# Substitutions in a minibinder for an LRAT domain-containing protein

The target was an LRAT domain-containing protein from Gammaproteobacteria.

Target sequence: MKDILIPIVFPDYKITVTTPRRDVDLLPWVQYDNFTIPSSTQSLSDLGHAGILLVKGTTGLTKYYEYGRYDYPENKGIVRRVPVPDAKTGSGGIDPQSLVPVLKRVSMVAGKNSRIQGVYLEALDVFDALNRRVILQKAKNKDANRRPYDLTSNSCIHFVKRLVEAAGIETPWLFDPRPNSYIGEFRADYRDLDFSPSTNRLVIEDIGEFTR

Starting binder: MRRRDDDDDDELLERLAGMKPTDTVTVTDDGGSEKISAAFARWLLLTPSKSSLTDEERRERKRERRRR

Backbone model:
């Protein structure tokens, strides 16, 4: 039975960068070279935040997982599940209309009600193995020796990439670790998925448009 | 949250220009914080993103994939 994988980003999701305070002394003997550049915080555009939906094709059982730096004060990686409604089965497998409330919940809880971009992937009989893999990784959230979170080698998008590969699906080469950019690579190769929470509108390339 | 992405990117780039490549900045999201190098932060700002591919560029890459 074909299961569904939906890697996603929230492209409008902003993160911030804080540059530290700097004391500047240009010339040691000149009184004017003692001044402070204050700390400042700016939004970093086009980085994004990623997660993945898994849907079991036989039952509609649906799981949403993400990997992030949620372990204060250690700041090590944490696999987190966000509860979502299950999809529904229909005559041809999963009813795409039933994904609308799922994605609305994901946008609300994980994406601050922002729009979702992703891809719609299918693979035969992978849900149970993938879900078991994620549960085993999630059990390691309490392991102080677990692999540290790192934007370039072990981040939210690396988690998504590894899970898609475990399903036997080819993934783009991960050179640019920005989630928005990496999902953009996927969208060049696979069916686009787009969801707007403000209009409750889901579009899946070559499948259809679904509202309400 | 208010947004002026180009203005914030420009201001961040200007501040990074006054830092050594190995100096650090703090990236913060809802889940926590991470220190990254000023060099990496500059790379993120200056490197073109695939999130900006045009519809024609996407269609061309999909045609190439179908030829497999």
């Amino acid at each position: 039975m074909k299961d569904i994988l939906i890697p996603i980003v929230f492209p409008d999701y902003k993160i911030t960068v804080t540059t530290p305070r700097r004391d500047v002394d240009l010339l040691p003997w000149v009184q004017y070279d003692n001044f402070t550049i204050p700390s400042s915080t700016q939004s970093l555009s086009d980085l994004g935040h990623a997660g993945i939906l898994l849907v079991k094709g036989t039952t509609g059982l649906t799981k949403y997982y993400e990997y992030g730096r949620y372990d204060y004060p250690e700041n090590k990686g944490i696999v987190r599940r966000v509860p979502v409604p299950d999809a529904k089965t229909g005559s041809g497998g999963i009813d795409p209309q039933s994904l609308v409330p799922v994605l609305k919940r994901v946008s609300m809880v994980a994406g601050k009600n922002s729009r979702i971009q992703g891809v719609y992937l299918e693979a035969l009989d992978v849900f149970d193995a993938l879900n078991r893999r994620v549960i085993l990784q999630k059990a390691k959230n309490k392991d102080a020796n677990r692999r540290p979170y790192d934007l370039t080698s072990n981040s939210c998008i690396h988690f998504v990439k590894r899970l898609v590969e475990a399903a036997g699906i080819e993934t783009p080469w991960l050179f640019d670790p920005r989630p928005n950019s990496y999902i953009g690579e996927f969208r060049a190769d696979y069916r686009d998925l787009d969801f707007s929470p403000s209009t409750n509108r889901l579009v899946i390339e070559d499948i259809g448009e679904f509202t309400r | 949250m208010r947004r002026r992405d180009d203005d914030d990117d420009d201001e961040l780039l200007e501040r990074l220009a006054g830092m050594k490549p190995t100096d650090t900045v703090t990236v913060t999201d809802d889940g926590g914080s991470e220190k990254i190098s000023a060099a990496f932060a500059r790379w993120l700002l200056l490197t073109p993103s695939k999130s900006s591919l045009t519809d024609e560029e996407r269609r061309e890459r999909k045609r190439e994939r179908r030829r497999r």

All structures and binding outcomes here are predictions from modeled binder–target complexes, not measurements.

## L12I + R61K

The L12I + R61K variant was predicted to bind less strongly than the starting design, the first baseline. In the binder's first helix, L12 had rested against target V17; in its third, R61 had formed a salt bridge with target E185. Both substitutions were conservative, yet the candidate could not be placed reliably, suggesting that shape mattered alongside hydrophobicity and charge.

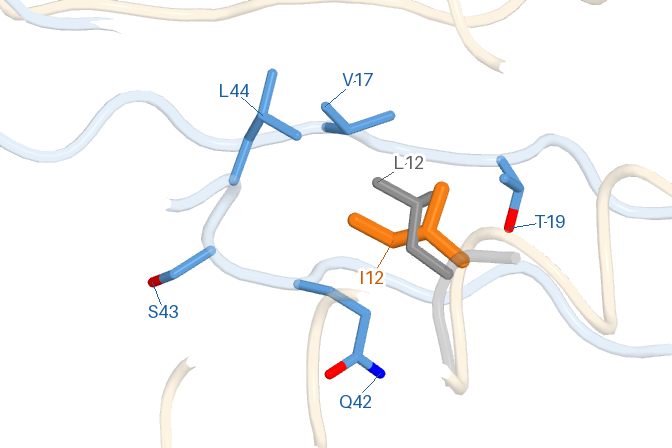
L12I near target V17, T19, Q42, S43 and L44, with the old side chain gray, the new one orange and target residues blue. Here and below, any dashes link polar atoms that lie close in one sampled model; the text counts only contacts that most of the models share.

## V27K + L45M

The binder carrying V27K + L45M was predicted to underperform the baseline badly. V27, on the binder's first strand, had grazed target I15, T16 and V17, while L45, in its second helix, had touched target L44. No dependable pose emerged, but lysine's charge may have been unwelcome beside that largely nonpolar strand.

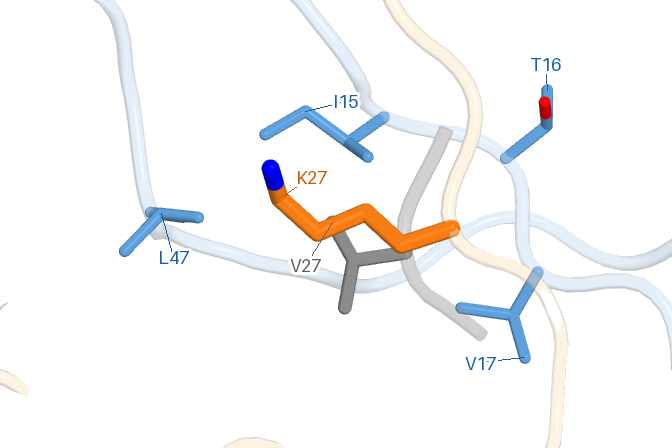
V27K beside target I15, T16, V17 and L47.

## D5Q + R15K + M19Q + G31I

Given D5Q + R15K + M19Q + G31I, the model expected greatly diminished binding. Binder D5 had paired with target K14, R15 had hydrogen-bonded to target T19 and the P38 backbone, and M19 had leaned on target P20. Binder G31 lay in a loop near target R69. With so much changed and the placement uncertain, no single substitution could be blamed.

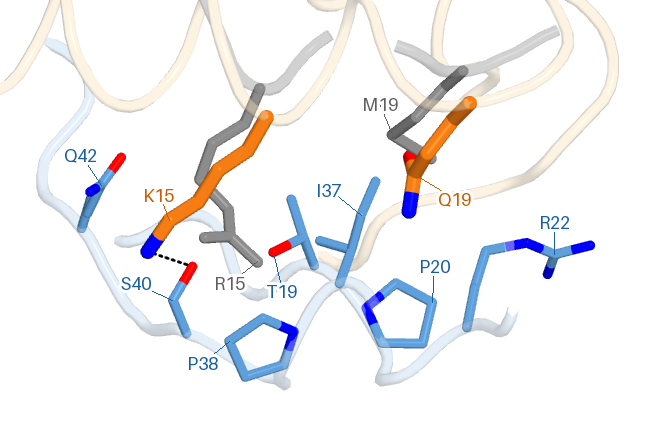
R15K and M19Q with target T19, P20, R22, I37, P38, S40 and Q42.

## L12V + G32D + L44K

L12V + G32D + L44K severely compromised predicted affinity, and the modeled position was unreliable. Valine shortened the side chain that had reached target V17, and aspartate replaced a flexible glycine in the binder's second strand. Binder L44 had lain against target R178, so lysine there may have brought two positive charges together.

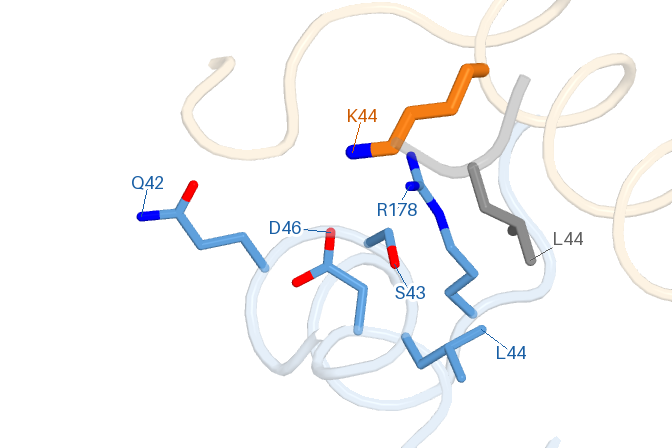
Binder L44K near target Q42, S43, L44, D46 and R178.

## L12E + K50P

L12E + K50P was expected to make a much looser binder, one with no settled pose. Glutamate put a charge where leucine had met the target's hydrophobic V17. Binder K50, in a loop, had made a backbone hydrogen bond to target S181, and proline's rigid ring could have distorted that loop.

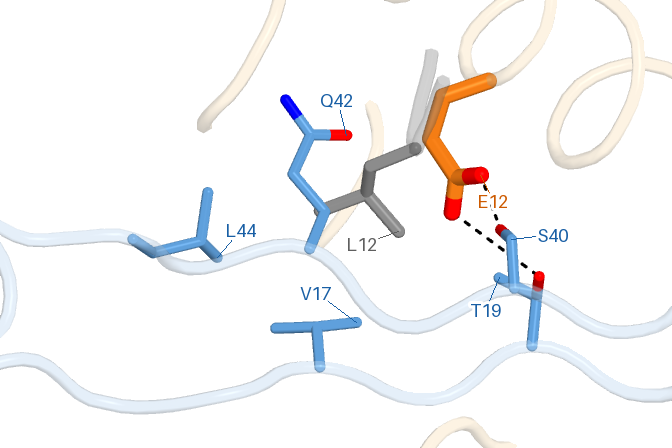
L12E among target V17, T19, S40, Q42 and L44.

## E11L + L12V + R65G + R68L

E11L + L12V + R65G + R68L gave what was predicted to be a poorer binder than the baseline. Binder E11 and L12 had touched target Q42 and V17, respectively, while R68 had no lasting contact. Glycine removed R65's salt bridge to target E170 and may have weakened the binder's third helix, though the new arrangement was too uncertain to tell.

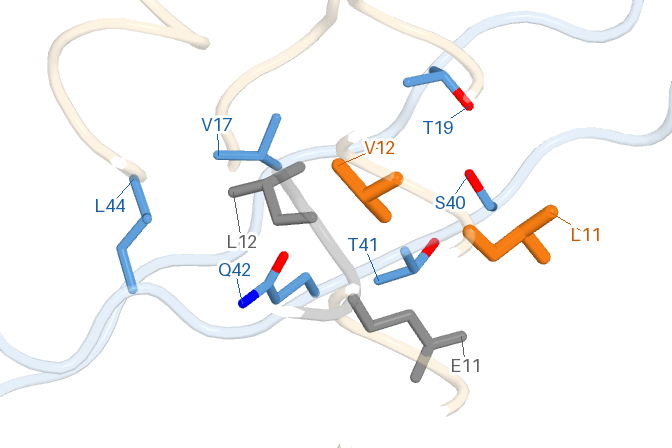
L12V and E11L with target V17, T19, S40, T41, Q42 and L44.

## R15E + V25T

The R15E + V25T variant was expected to bind far less strongly and had no trustworthy pose. Glutamate could not donate the hydrogen bond that binder R15 had given the target's P38 backbone. Threonine added a hydroxyl where binder V25 had nestled against target V17 and T19. Either could have hurt.

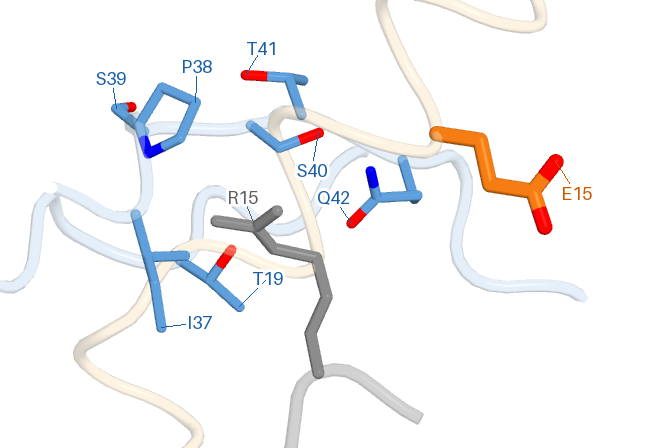
R15E, laid onto the earlier design's pose, near target T19, I37, P38, S39, S40, T41 and Q42.

## D8Y + F40N

With D8Y + F40N, the binder was predicted to fall far short of the baseline, and its placement stayed unresolved. Bulky tyrosine may have disrupted binder D8's hydrogen bonds to target S43. Small, polar asparagine seemed a poor match for target L151, T152 and P177, which F40 had covered from the binder's second helix.

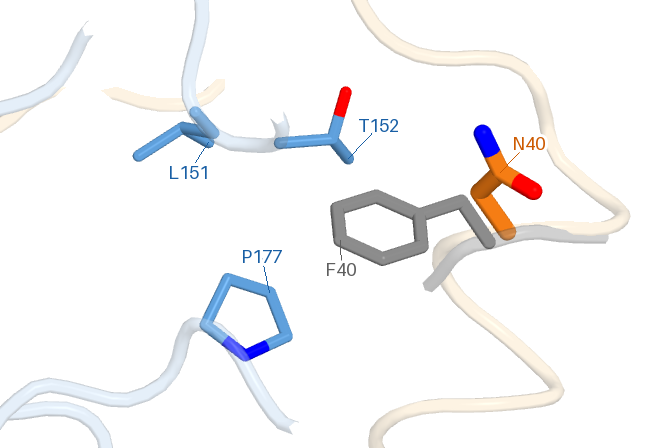
F40N, laid onto the earlier design's pose, with target L151, T152 and P177.

## E34Q + S52D

Given E34Q + S52D, the model expected improved binding, and this candidate became the baseline. On the binder's second strand, E34 had formed a salt bridge with target R69 but sat close to the target's negative D150. Neutral glutamine hydrogen-bonded to both and kept the bond to the L151 backbone.

Relieving that repulsion was a plausible source of the gain, especially as binder D52, replacing a serine with no steady contact, landed near the like-charged target D46.

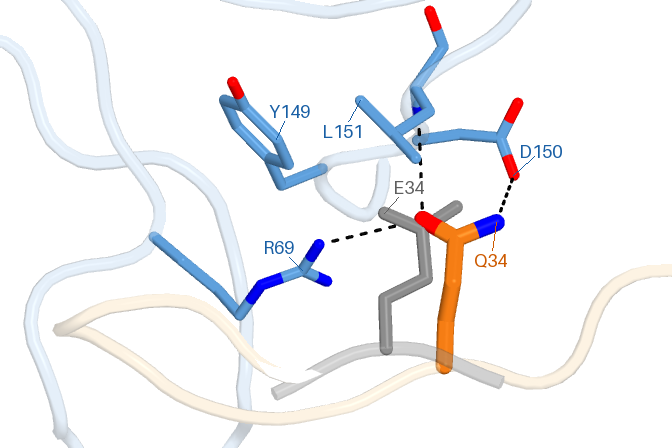
E34Q with target R69, Y149, D150 and L151.

## S49T + K50Y

S49T + K50Y compromised predicted affinity. Binder T49 kept serine's hydrogen bond to target D46, added another through its backbone, and fitted against target R178, N180 and S181. Binder Y50, however, lay against target G184 and R187, giving up lysine's salt bridge to E185 and the backbone bond to S181. Those losses may have outweighed the closer packing.

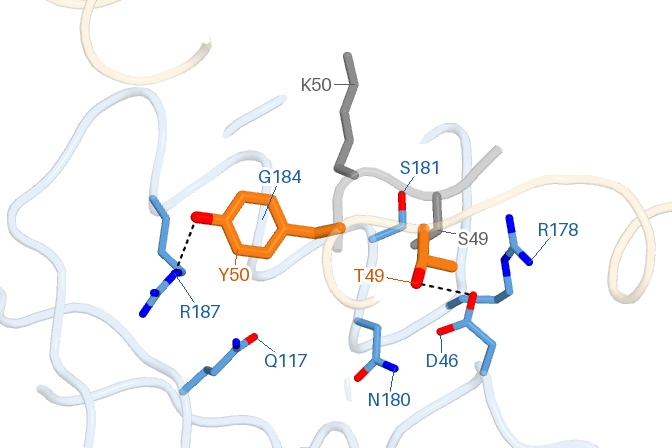
K50Y and S49T with target D46, Q117, R178, N180, S181, G184 and R187.

## L44M + S49T + K50Y + S51A

L44M + S49T + K50Y + S51A was predicted to make a tighter binder, and all four were carried forward. Binder T49 sat as in the previous candidate, but Y50 now lay along target S181 and G184 and hydrogen-bonded to E185. Binder M44 kept the contact with target R178 and also reached target L44. Binder A51 traded serine's bond to target D46 for a backbone bond to Q117, and D52 found a salt bridge with target R115.

Adding L44M + S51A had thus turned a predicted loss into a gain, perhaps by letting the loop settle differently.

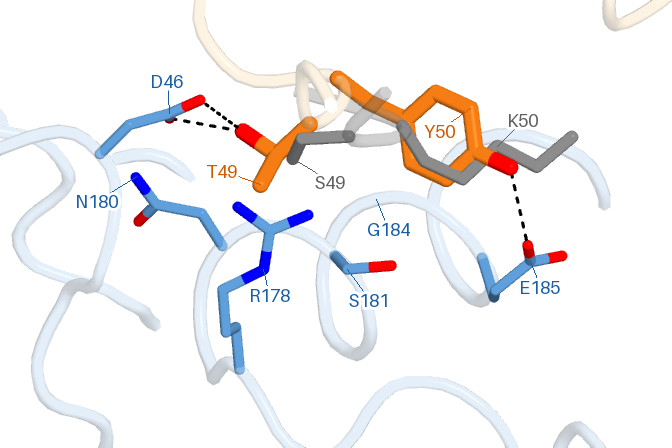
K50Y and S49T with target D46, R178, N180, S181, G184 and E185.

## R2W + D9N + R61N

R2W + D9N + R61N gave, as modeled, a far poorer binder than the baseline. Tryptophan removed a positive charge near target R115 but found no steady partner. Binder N9 lost aspartate's hydrogen bond to target S45. Binder N61, short and neutral, lost arginine's links to target E185 and the G184 backbone, so polar anchors disappeared from both the first and third helices.

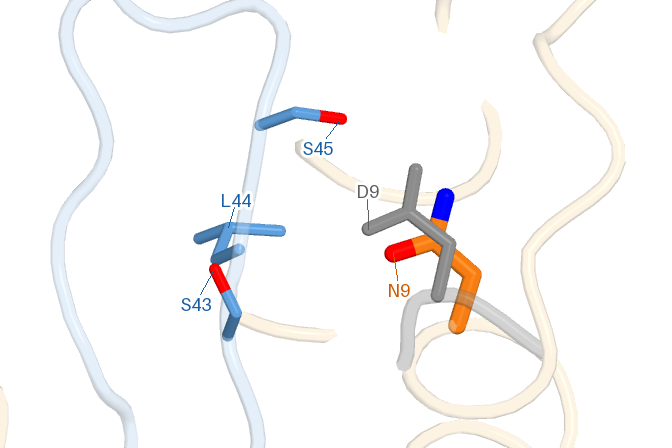
D9N beside target S43, L44 and S45.

## D9N + R58Q

The D9N + R58Q variant was predicted to bind less strongly. Binder N9 again missed target S45, hinting that a charged acceptor suited this serine better. In the binder's third helix, Q58 escaped arginine's repulsion with target R187 but forfeited its salt bridge to D192. A new salt bridge from binder R4 to target D12 apparently did not compensate.

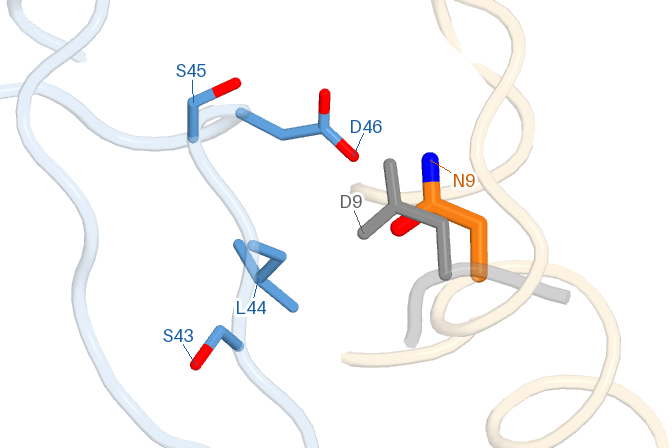
D9N near target S43, L44, S45 and D46.

## A41M + L45V

The binder carrying A41M + L45V was predicted to outperform the baseline and replaced it. In the binder's second helix, A41 had made no regular contact, whereas methionine reached the target's hydrophobic V17 and L44. Binder V45 only brushed target L44, which leucine had pressed against. The pair seemed to cover this patch better from position 41.

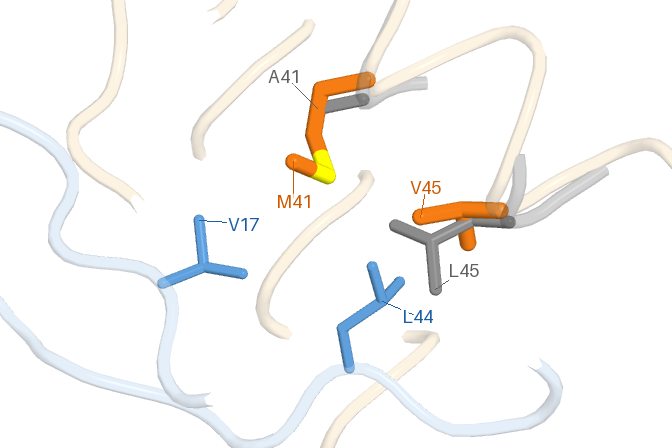
A41M and L45V with target V17 and L44.

## F40L + T47N

Given F40L + T47N, the model expected essentially unaltered binding, and the baseline stayed. Binder L40 lost phenylalanine's contact with target P177 and only skimmed T152, suggesting the ring was dispensable. Binder N47 preserved the hydrogen bond to target R178, which came from the binder's backbone and so needed no particular side chain.

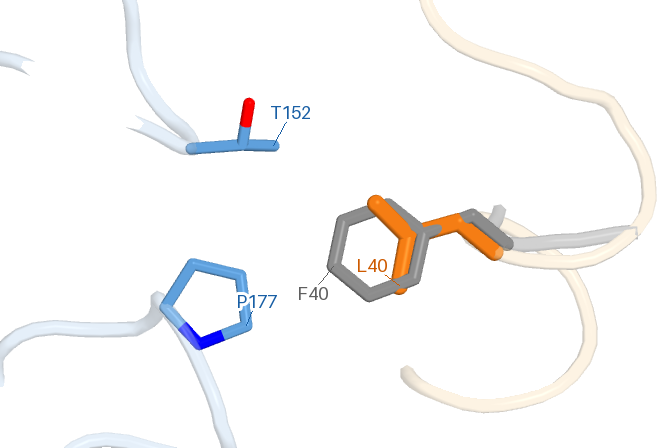
F40L with target T152 and P177.

## L12Y + R58Q

L12Y + R58Q sharply reduced predicted affinity. Binder Y12 touched target T19 and Q42 as well as V17, but binder D8 and D9 lost hydrogen bonds to target S43 and S45. The larger ring may have displaced the first helix. Binder Q58 also gave up the salt bridge to target D192 again.

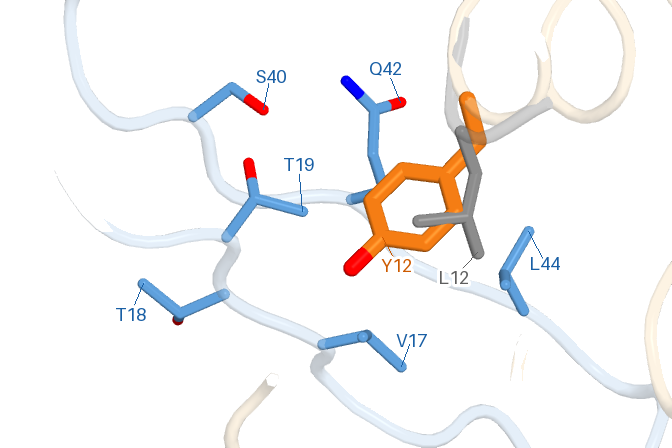
L12Y among target V17, T18, T19, S40, Q42 and L44.

## R15S + R61Y

R15S + R61Y was expected to make a looser binder. Binder S15 hydrogen-bonded to target S40 but lost arginine's contacts with T19 and the P38 backbone. Binder Y61 still touched target A188, without the bonds to E185 and G184. Both sites appeared to suit arginine's long reach and hydrogen-bond donors.

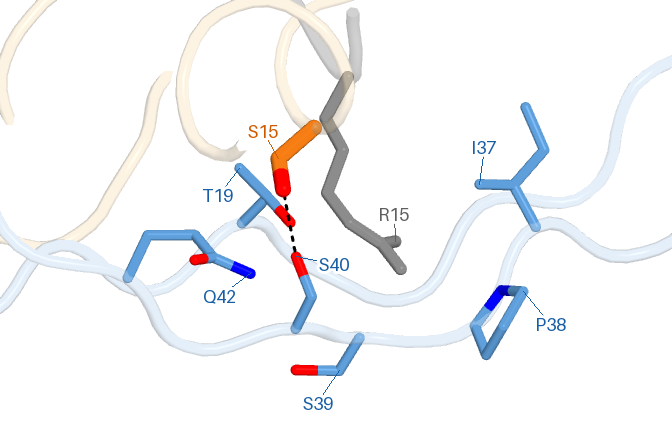
R15S with target T19, I37, P38, S39, S40 and Q42.

## D6S + D30A + F40L

D6S + D30A + F40L gave what was predicted to be a better binder, and this became the baseline. Binder D6 had lacked a steady contact, and serine only grazed target S45. Binder position 30 touched the target lightly before and after, and L40 again withdrew from target P177. The contacts did not explain the gain, though F40L's earlier appearance in a neutral candidate hinted at a role for removing the two loop aspartates.

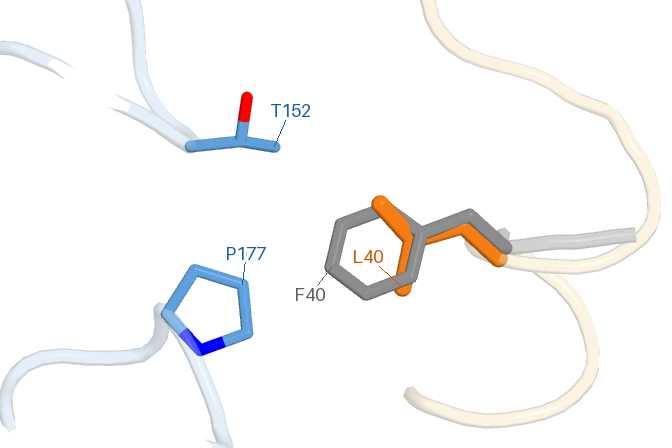
F40L beside target T152 and P177.

## The resulting design

The best design combined D6S + D30A + E34Q + F40L + A41M + L44M + L45V + S49T + K50Y + S51A + S52D. It was predicted to bind far better than the start, with a confidently modeled interface.

Final binder: MRRRDSDDDDELLERLAGMKPTDTVTVTDAGGSQKISAALMRWMVLTPTYADLTDEERRERKRERRRR

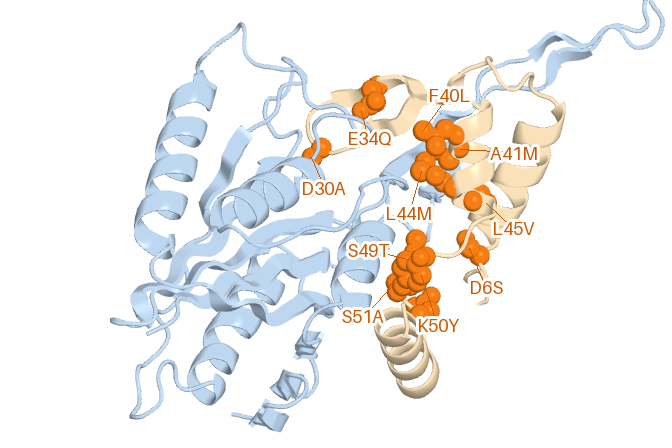
The final complex, with the target pale blue, the binder pale orange and side chains that differ from the start as orange spheres.

## What this target wants

The predictions favored nonpolar side chains around target I15, V17 and L44: valine at binder positions 25 and 27, leucine at 12 and methionine at 41. Beside them, binder T26 and T28 paired backbone to backbone with the target's strand. Every candidate replacing L12 fared worse, although each carried other substitutions too.

Polar sites favored specific partners: binder D8 and D9 for target S43 and S45, R15 for T19 and the P38 backbone, and neutral Q34 between R69 and D150. Along the binder's third helix, R58, R61, K62 and R65 supplied positive charge for target E185, D189, D192 and E205.

Near target R178 through E185, the predictions favored binder T49 and Y50 when accompanied by M44 and A51. Position 40 tolerated leucine in place of phenylalanine. The predictions argued against charge at binder positions 12 and 27, lysine at 44, proline at 50, and giving up D9 or the arginines at 15, 58 and 61.